Biochemist: The target is a DUF6318 family protein from Micrococcus: MPKPEMPAAMKEETKEGAEAAIRYFWEATYFLQQTGEPQPLQEVSGKTCKFCEQYKQSMTGLYENDGWMSGDGPSITSMATQPSTDGYIATLLIDLSPETARDSKGKILPGGEVSASPESPWIAELSYSSDLGHWVVDSMTLESPAG

The starting binder is a nanobody: QVQLQESGGGLVMTGGSLRLSCAVSGRTFGIYTMAWFRQAPGKEREFVSGMNWRGGSAYSADSVKDRFTISRDKTKNTVYLQMNSLKPEDTAVYYCAAFLAPFPLVLLSPDTVDYWGQGTQVTVSS

Predicted starting complex, target first:
Amino acid sequence: MPKPEMPAAMKEETKEGAEAAIRYFWEATYFLQQTGEPQPLQEVSGKTCKFCEQYKQSMTGLYENDGWMSGDGPSITSMATQPSTDGYIATLLIDLSPETARDSKGKILPGGEVSASPESPWIAELSYSSDLGHWVVDSMTLESPAG
Amino acid sequence: QVQLQESGGGLVMTGGSLRLSCAVSGRTFGIYTMAWFRQAPGKEREFVSGMNWRGGSAYSADSVKDRFTISRDKTKNTVYLQMNSLKPEDTAVYYCAAFLAPFPLVLLSPDTVDYWGQGTQVTVSS
Repeated sequence: MPKPEMPAAMKEETKEGAEAAIRYFWEATYFLQQTGEPQPLQEVSGKTCKFCEQYKQSMTGLYENDGWMSGDGPSITSMATQPSTDGYIATLLIDLSPETARDSKGKILPGGEVSASPESPWIAELSYSSDLGHWVVDSMTLESPAG
Repeated sequence: QVQLQESGGGLVMTGGSLRLSCAVSGRTFGIYTMAWFRQAPGKEREFVSGMNWRGGSAYSADSVKDRFTISRDKTKNTVYLQMNSLKPEDTAVYYCAAFLAPFPLVLLSPDTVDYWGQGTQVTVSS
């Protein structure tokens, strides 16, 4: 599986740059899930992103114990981005594919199955890091379904 | 924010049963998984049982899987832990926990918990 590369747009302090960071974030999350390599996700992770830290820690633990994940990954089906005090906030709809945690022989680990979540609503918060020279994700949280 | 309040702990004889409750309040929309953990004196907090808040799947640790059952009341935002055939080794403080990220249940650990309850003591006497 090819390592995702940080898109050039993500380095531009623009709305389009923030949106590129969101796409890179989910590609990096999927890469970590499928390979155990956290570095792309770390690059886009802001200091306050609890999802980022928890996901990296969980997947690193799985791979350190000779486990792995199978699944087709997330797909962004809708993105609406608005300015915020510190950068941008985006409302997302994401199709989350089924995912399965497996041992080194490919056997499903007990409790390892996660069902699909189509049109799952998420909120992303983004800021531009002058120290890093690109956008980072400060928060990625699941939203309740709209009424 | 999310608030978790456990109840139902207490003293019980070996072989007895208890049902723990966890009332979930506040901004519950971000919860993906609910779980129970426990901490015996001098030991680390360990996973007991968990369930997907949205999809209904459940998983329990091997040490309790034939005796403990996690469930929820979909109308009350309440999670339960039914504990049967209790042993002195089950003596611990039991904690309700909430997770805001979509992890497989087998990967749940204290380090990935977003919100903890205050805990309820379960003591199993010989």

Both chains are numbered sequentially, without an antibody scheme. What does the site look like?

Structural biologist: The target offers a helical stretch including K50, F51, Q54, Y55, Q57 and S58, strand residues such as L96, W122 and L142, and a loop running from L109 through S115 and beyond. Every structure and outcome we discuss is computed rather than measured.

Biochemist: What does D114Q, in the binder's CDR3, do?

Structural biologist: It is predicted to be neutral, so the starting design remains the parent sequence. An acid becomes a longer, uncharged amide, but neither version docks reliably enough to assign contacts.

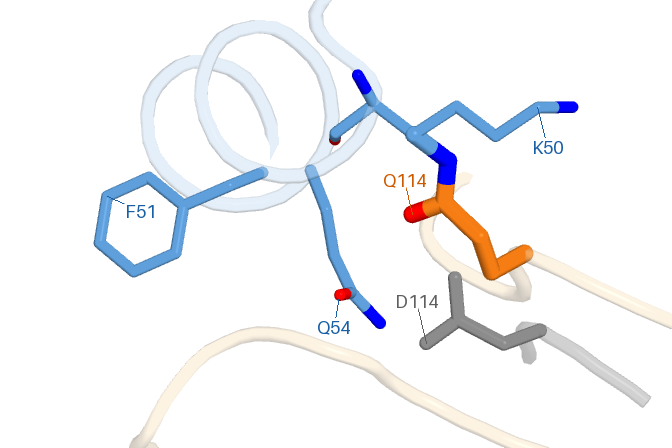
D114Q with target K50, F51 and Q54; close-ups show the old side chain in gray, the new in orange and target residues in blue. Each close-up shows one of several predicted models, with close polar atoms joined by dashes; a bond that most other predictions lack is treated as absent in the text.

Biochemist: And D111S, in the same loop?

Structural biologist: The score is about level, and the edit is dropped. Trading this carboxylate for a small hydroxyl leaves the binder's placement uncertain.

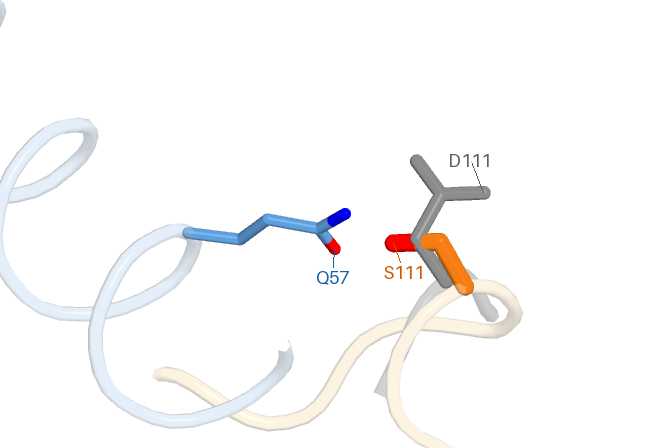
D111S with target Q57.

Biochemist: What about S57D, in CDR2?

Structural biologist: That is predicted to stabilize the complex greatly, and it enters the parent sequence. The binder now has a credible pose, in which D57 rests against target V114 and S115 and hydrogen-bonds to both the backbone and side chain of S115. A carboxylate reaches farther than serine's hydroxyl and can accept bonds on two oxygens, which may anchor this target loop.

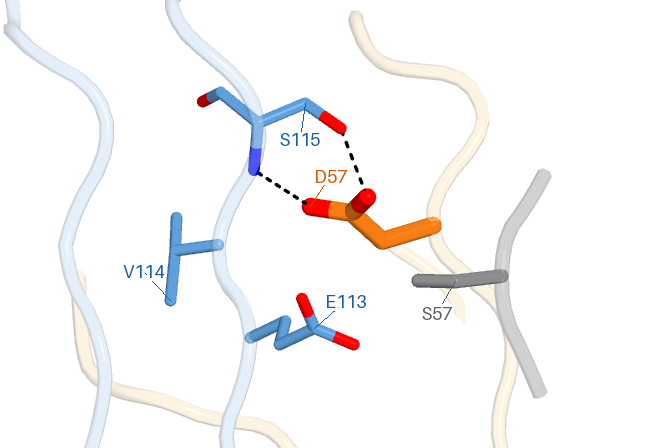
S57D with target E113, V114 and S115.

Biochemist: How does V106M+Y115N, in CDR3, fare?

Structural biologist: It is far superior by the score, and both edits are kept. Binder M106 preserves valine's backbone hydrogen bond and packing with target G111, while the longer, flexible side chain meets L109 in place of P110 and G112. Binder Y115 only grazes target K50, and N115 has no consistent partner. Elsewhere, binder R54 gains contact with target S120, binder P102 with target L96, and the binder's L100 backbone bonds to target Q54. The loop may be better seated, but neither edit can take the credit alone.

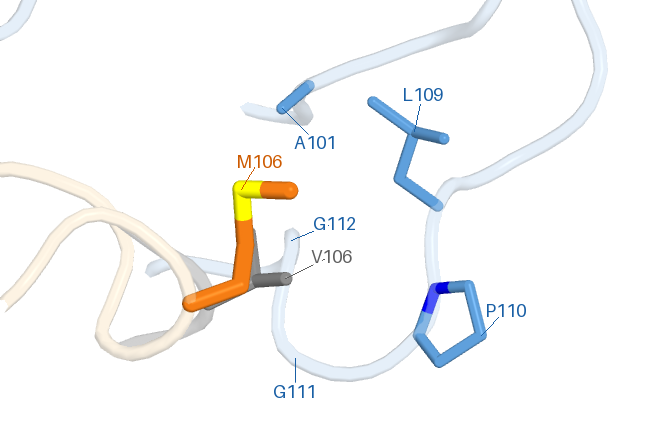
V106M with target L109, P110, G111 and G112.

Biochemist: What happens with P102S+L105Q, also in CDR3?

Structural biologist: The pair is predicted to be very harmful and is discarded. Binder P102 nestles against target F51, L96 and W122, whereas serine only brushes other residues. Binder Q105 retains the backbone bond to target G111, but binder R54 loses its bonds to target S117 and P118. New contacts elsewhere do not compensate. Losing proline's fit to a hydrophobic patch is a plausible cause, though the edits are not separated.

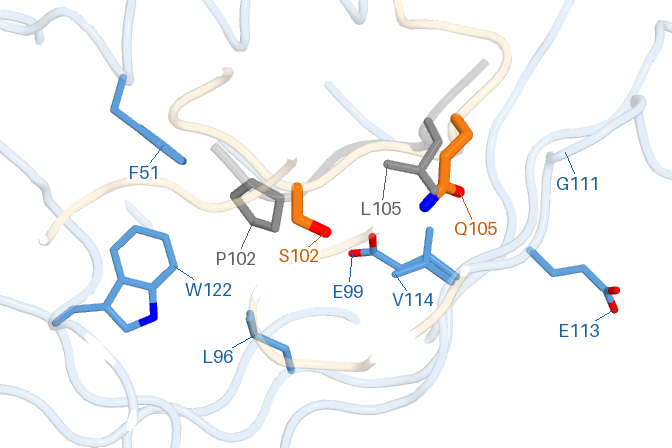
P102S+L105Q with target F51, L96, G111 and W122.

Biochemist: And the neighbouring edit, A101Q?

Structural biologist: It is predicted to destabilize the complex severely, so alanine stays. Binder A101 fits against target F51 and Y55, with its backbone bonded to Q54. Glutamine still touches F51 and bonds to Q54, but gives up Y55. Hydrogen bonds from binder G30 and R54 also vanish, suggesting that the extra bulk shifts the other loops.

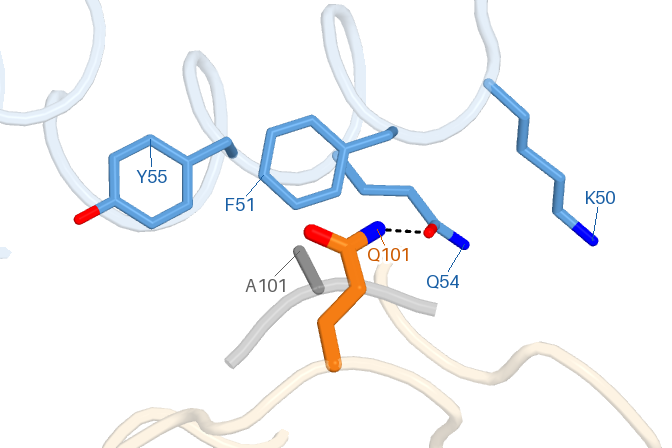
A101Q with target F51, Q54 and Y55.

Biochemist: What does T112N do, farther along CDR3?

Structural biologist: This variant is inferior by the score and is set aside. Asparagine keeps threonine's backbone bond to target Q54, but packs against Q54 instead of Q57 and adds a bond to S58. Meanwhile binder Y32 leaves target L96, and binder R54 loses its bonds to target S117 and P118. Those distant losses may outweigh the local gain.

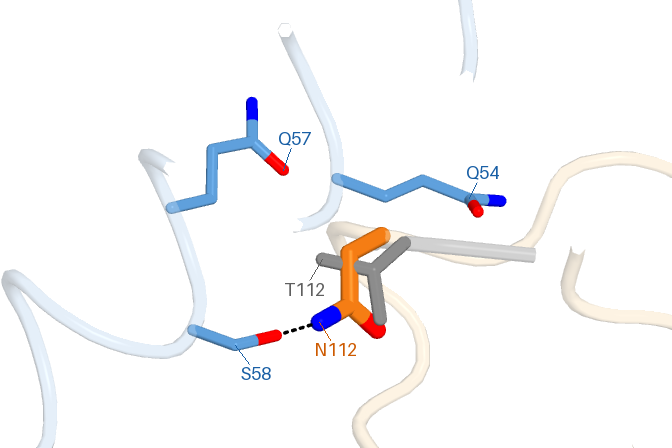
T112N with target Q54, Q57 and S58.

Biochemist: How about F99Q+F103Y, both in CDR3?

Structural biologist: They are predicted to be strongly deleterious, and the parent sequence stands. Binder position 99 loses only a marginal contact with target Q54. Binder F103, however, lies along target Q54, Y55 and S58, while the tyrosine meets W122 in a different overall pose. The added hydroxyl may suit the helix face poorly, although F99Q could also contribute.

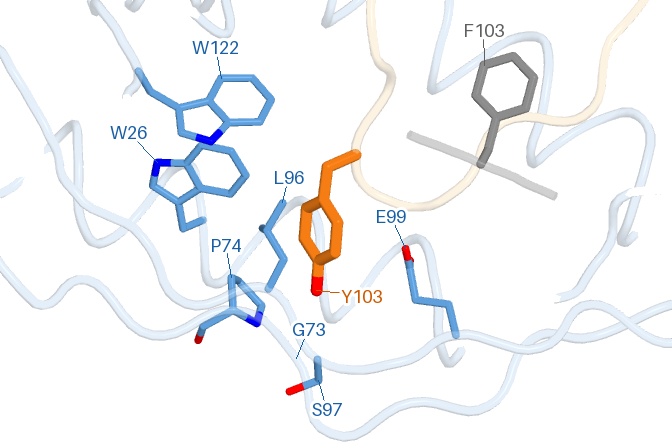
F103Y with target L96, E99 and W122, the old binder superimposed on the new pose.

Biochemist: What if A101Q+T112N are combined?

Structural biologist: The combination is far inferior by the score and is rejected. In the parent sequence, both positions grip the target helix and bond through their backbones to its Q54. The variant has no dependable pose, so I cannot say what the new side chains touch.

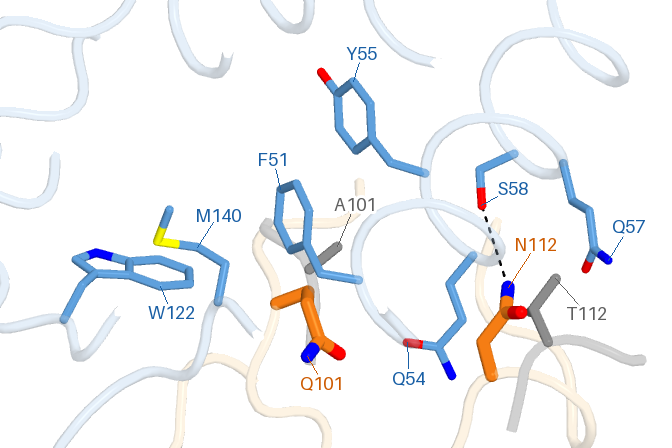
A101Q+T112N with target F51, Q54, Y55 and Q57.

Biochemist: And G30L+P104Q, spanning CDR1 and CDR3?

Structural biologist: These are predicted to be very harmful, and neither is kept. Binder G30 makes a backbone-to-backbone bond with target L142, and binder P104 sits among target M69, A101, G112 and V114. Leucine might crowd the close backbone approach, while glutamine replaces a rigid, nonpolar ring with a flexible, polar chain. The variant cannot be placed reliably, so both ideas remain conjecture.

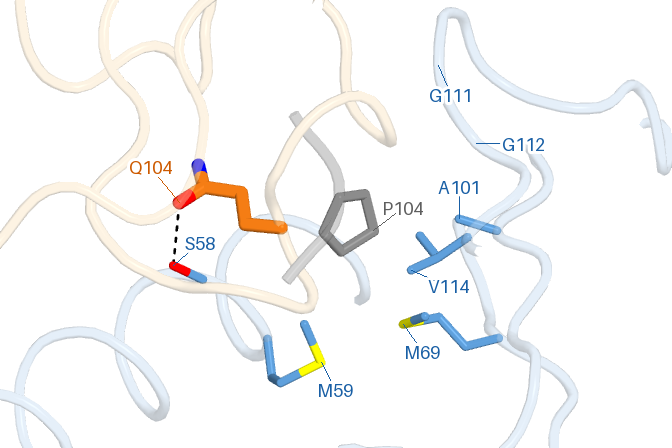
P104Q with target M69, A101, G112 and V114.

Biochemist: What about T112K?

Structural biologist: Lysine is predicted to destabilize the complex markedly and is not adopted. It preserves the backbone bond to target Q54 and the contact with Q57, and also reaches S58. Yet binder R54 parts from target S120, and binder P102 from target L96. The local contacts do not explain so large a drop; perhaps the long, charged chain displaces the binder.

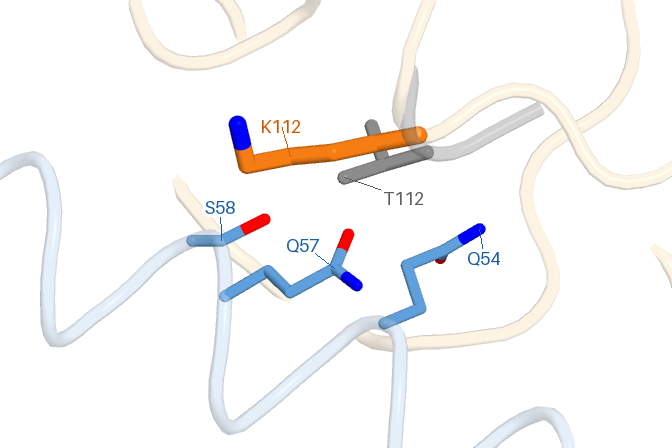
T112K with target Q54, Q57 and S58.

Biochemist: How does N52S+L107F, in CDR2 and CDR3, compare?

Structural biologist: By the score it is far inferior, with no trustworthy pose, so both edits are dropped. Binder N52 only skims target V114, while binder L107 leans on target S58 and L62. A phenyl ring may be too bulky against that helix, though asparagine could matter for CDR2's shape.

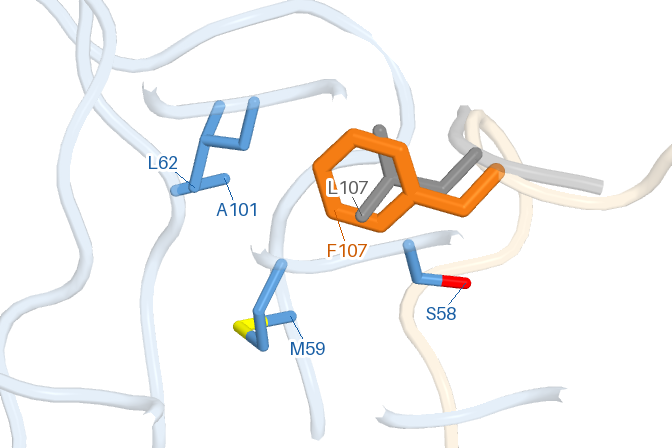
L107F with target S58, M59 and L62.

Biochemist: What comes of F99G+T112N?

Structural biologist: That pair is predicted to be beneficial, and both edits join the parent sequence. Binder G99, like the phenylalanine, hardly touches target Q54. Binder N112 now packs against target Q54 and Q57 and hydrogen-bonds to Q57, replacing threonine's backbone bond to Q54. Binder F103 also loses contact with target Q54. Since T112N alone is inferior, context matters: glycine may give CDR3 room to settle differently, although no variant tests F99G alone.

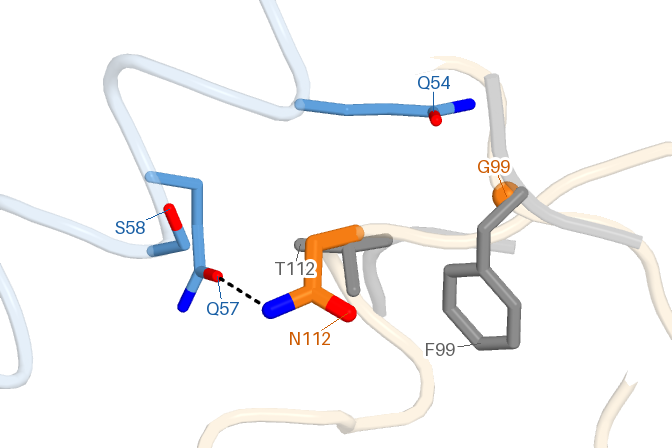
F99G+T112N with target Q54, Q57 and S58.

Biochemist: And A98P, at the base of CDR3?

Structural biologist: It is predicted to be deleterious, so alanine remains. Proline loses a faint contact with target Q54. Binder F103 and N112 gain contacts on the target helix, but binder D57 stops packing against target V114. Proline's constrained backbone may tilt the binder away from that loop.

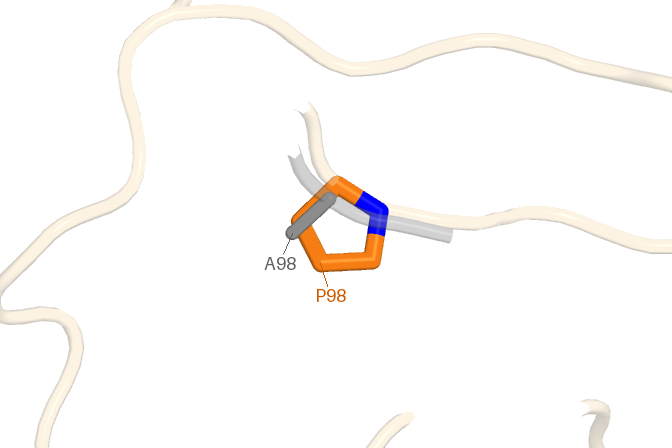
A98P, with no target residue near enough to draw.

Biochemist: What does D57S+M106V do?

Structural biologist: Restoring those starting residues is predicted to destabilize the complex greatly, so D57 and M106 stay. Serine has no lasting contact, forfeiting aspartate's bonds to target S115. Valine keeps the backbone bond to target G111 but no longer reaches L109. Binder L100 and P104 lose some packing too. This agrees with the earlier effect of S57D, without isolating methionine's share.

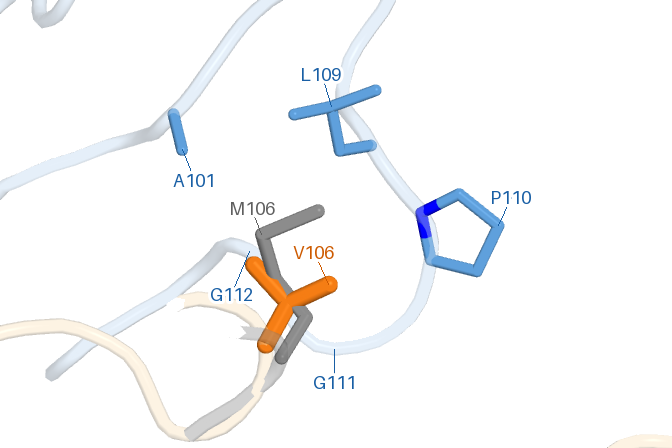
M106V with target L109, P110, G111 and G112.

Biochemist: How about L100I+P102E, in CDR3?

Structural biologist: This variant is predicted to be highly deleterious and is discarded. Isoleucine still meets target K50 and Q54 and adds F51, but leucine's backbone bond to Q54 is gone. Glutamate abandons proline's contacts with target F51, L96 and W122 and bonds to S117 instead. A charge probably suits that hydrophobic patch poorly, though again proline is not changed alone.

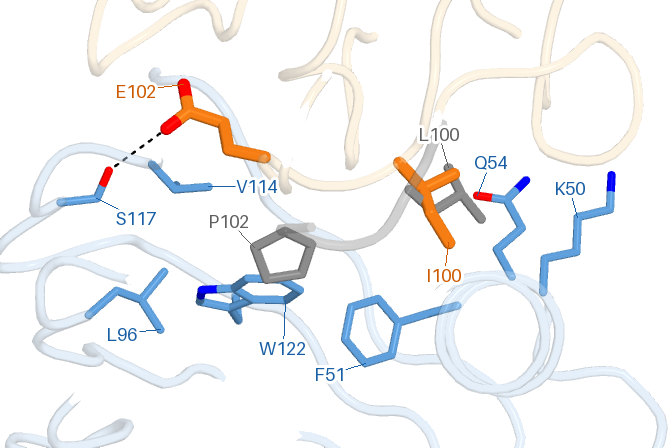
L100I+P102E with target F51, Q54, L96, S117 and W122.

Biochemist: What about F29E, in CDR1?

Structural biologist: It is predicted to be harmless but brings no clear gain, so the parent sequence is unchanged. Phenylalanine lies against target I123 and E143, whereas glutamate only grazes T141, L142 and S144. Binder R54 and A98 gain contacts while P104, L105 and L107 lose some, and these changes may roughly cancel.

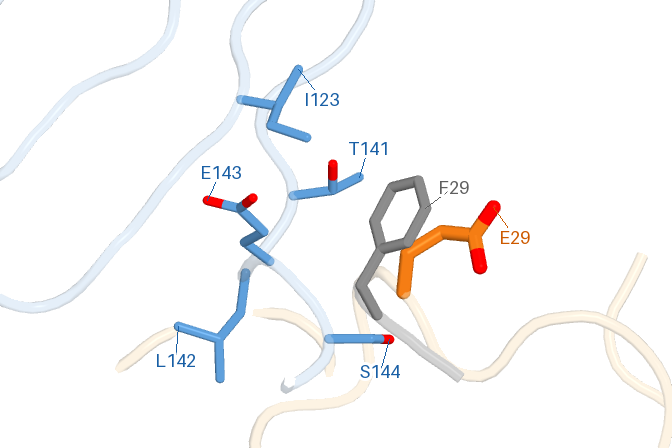
F29E with target I123, T141, L142, E143 and S144.

Biochemist: And G30T+D57Q?

Structural biologist: It is far inferior by the score, and neither edit is retained. Threonine touches target E143 but lacks glycine's backbone bond to L142. Glutamine barely reaches target E113, losing aspartate's hold on V114 and S115. Binder Y32 also leaves target L96 and W122, despite gains along the target helix. A longer, neutral amide seems a poor substitute for aspartate, although G30T may share the blame.

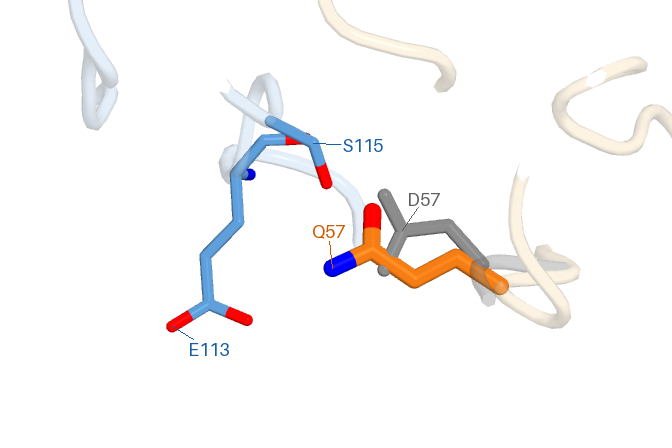
D57Q with target E113 and S115, the old binder superimposed on the new pose.

Biochemist: Which design is best overall?

Structural biologist: The one carrying S57D+F99G+V106M+T112N+Y115N, which is far superior to the start by the score and has a confidently predicted interface: QVQLQESGGGLVMTGGSLRLSCAVSGRTFGIYTMAWFRQAPGKEREFVSGMNWRGGDAYSADSVKDRFTISRDKTKNTVYLQMNSLKPEDTAVYYCAAGLAPFPLMLLSPDNVDNWGQGTQVTVSS

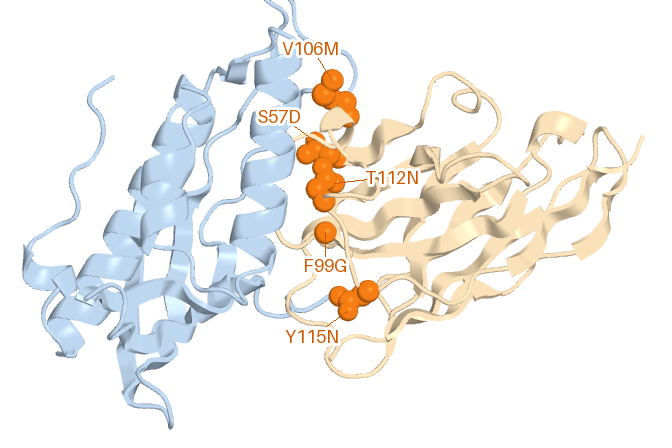
The whole final complex, with the target pale blue, the binder pale orange and side chains differing from the start as orange spheres.

Biochemist: So what does this target want from a binder?

Structural biologist: The predictions most clearly favor aspartate at binder position 57, hydrogen-bonded to target S115. They also favor a largely nonpolar CDR3: small A101 against target F51 and Y55, binder P102 on target F51, L96 and W122, binder L100, F103 and L107 along the helix, and binder P104 beside target M69 and V114. The backbones of binder L105 and M106 bond to target G111, with methionine also reaching L109.

Around that core, binder G30 bonds to the target's L142 backbone, binder Y32 covers target L96 and W122, and binder D114 forms a salt bridge with target K50. Binder N112 is favored together with G99, while position 29 tolerates glutamate.

The predictions argue against glutamine at binder position 101, lysine at 112 and proline at 98. On evidence from paired edits, they also discourage more polar residues at 102 through 104, larger ones at 30 and 107, and replacing D57.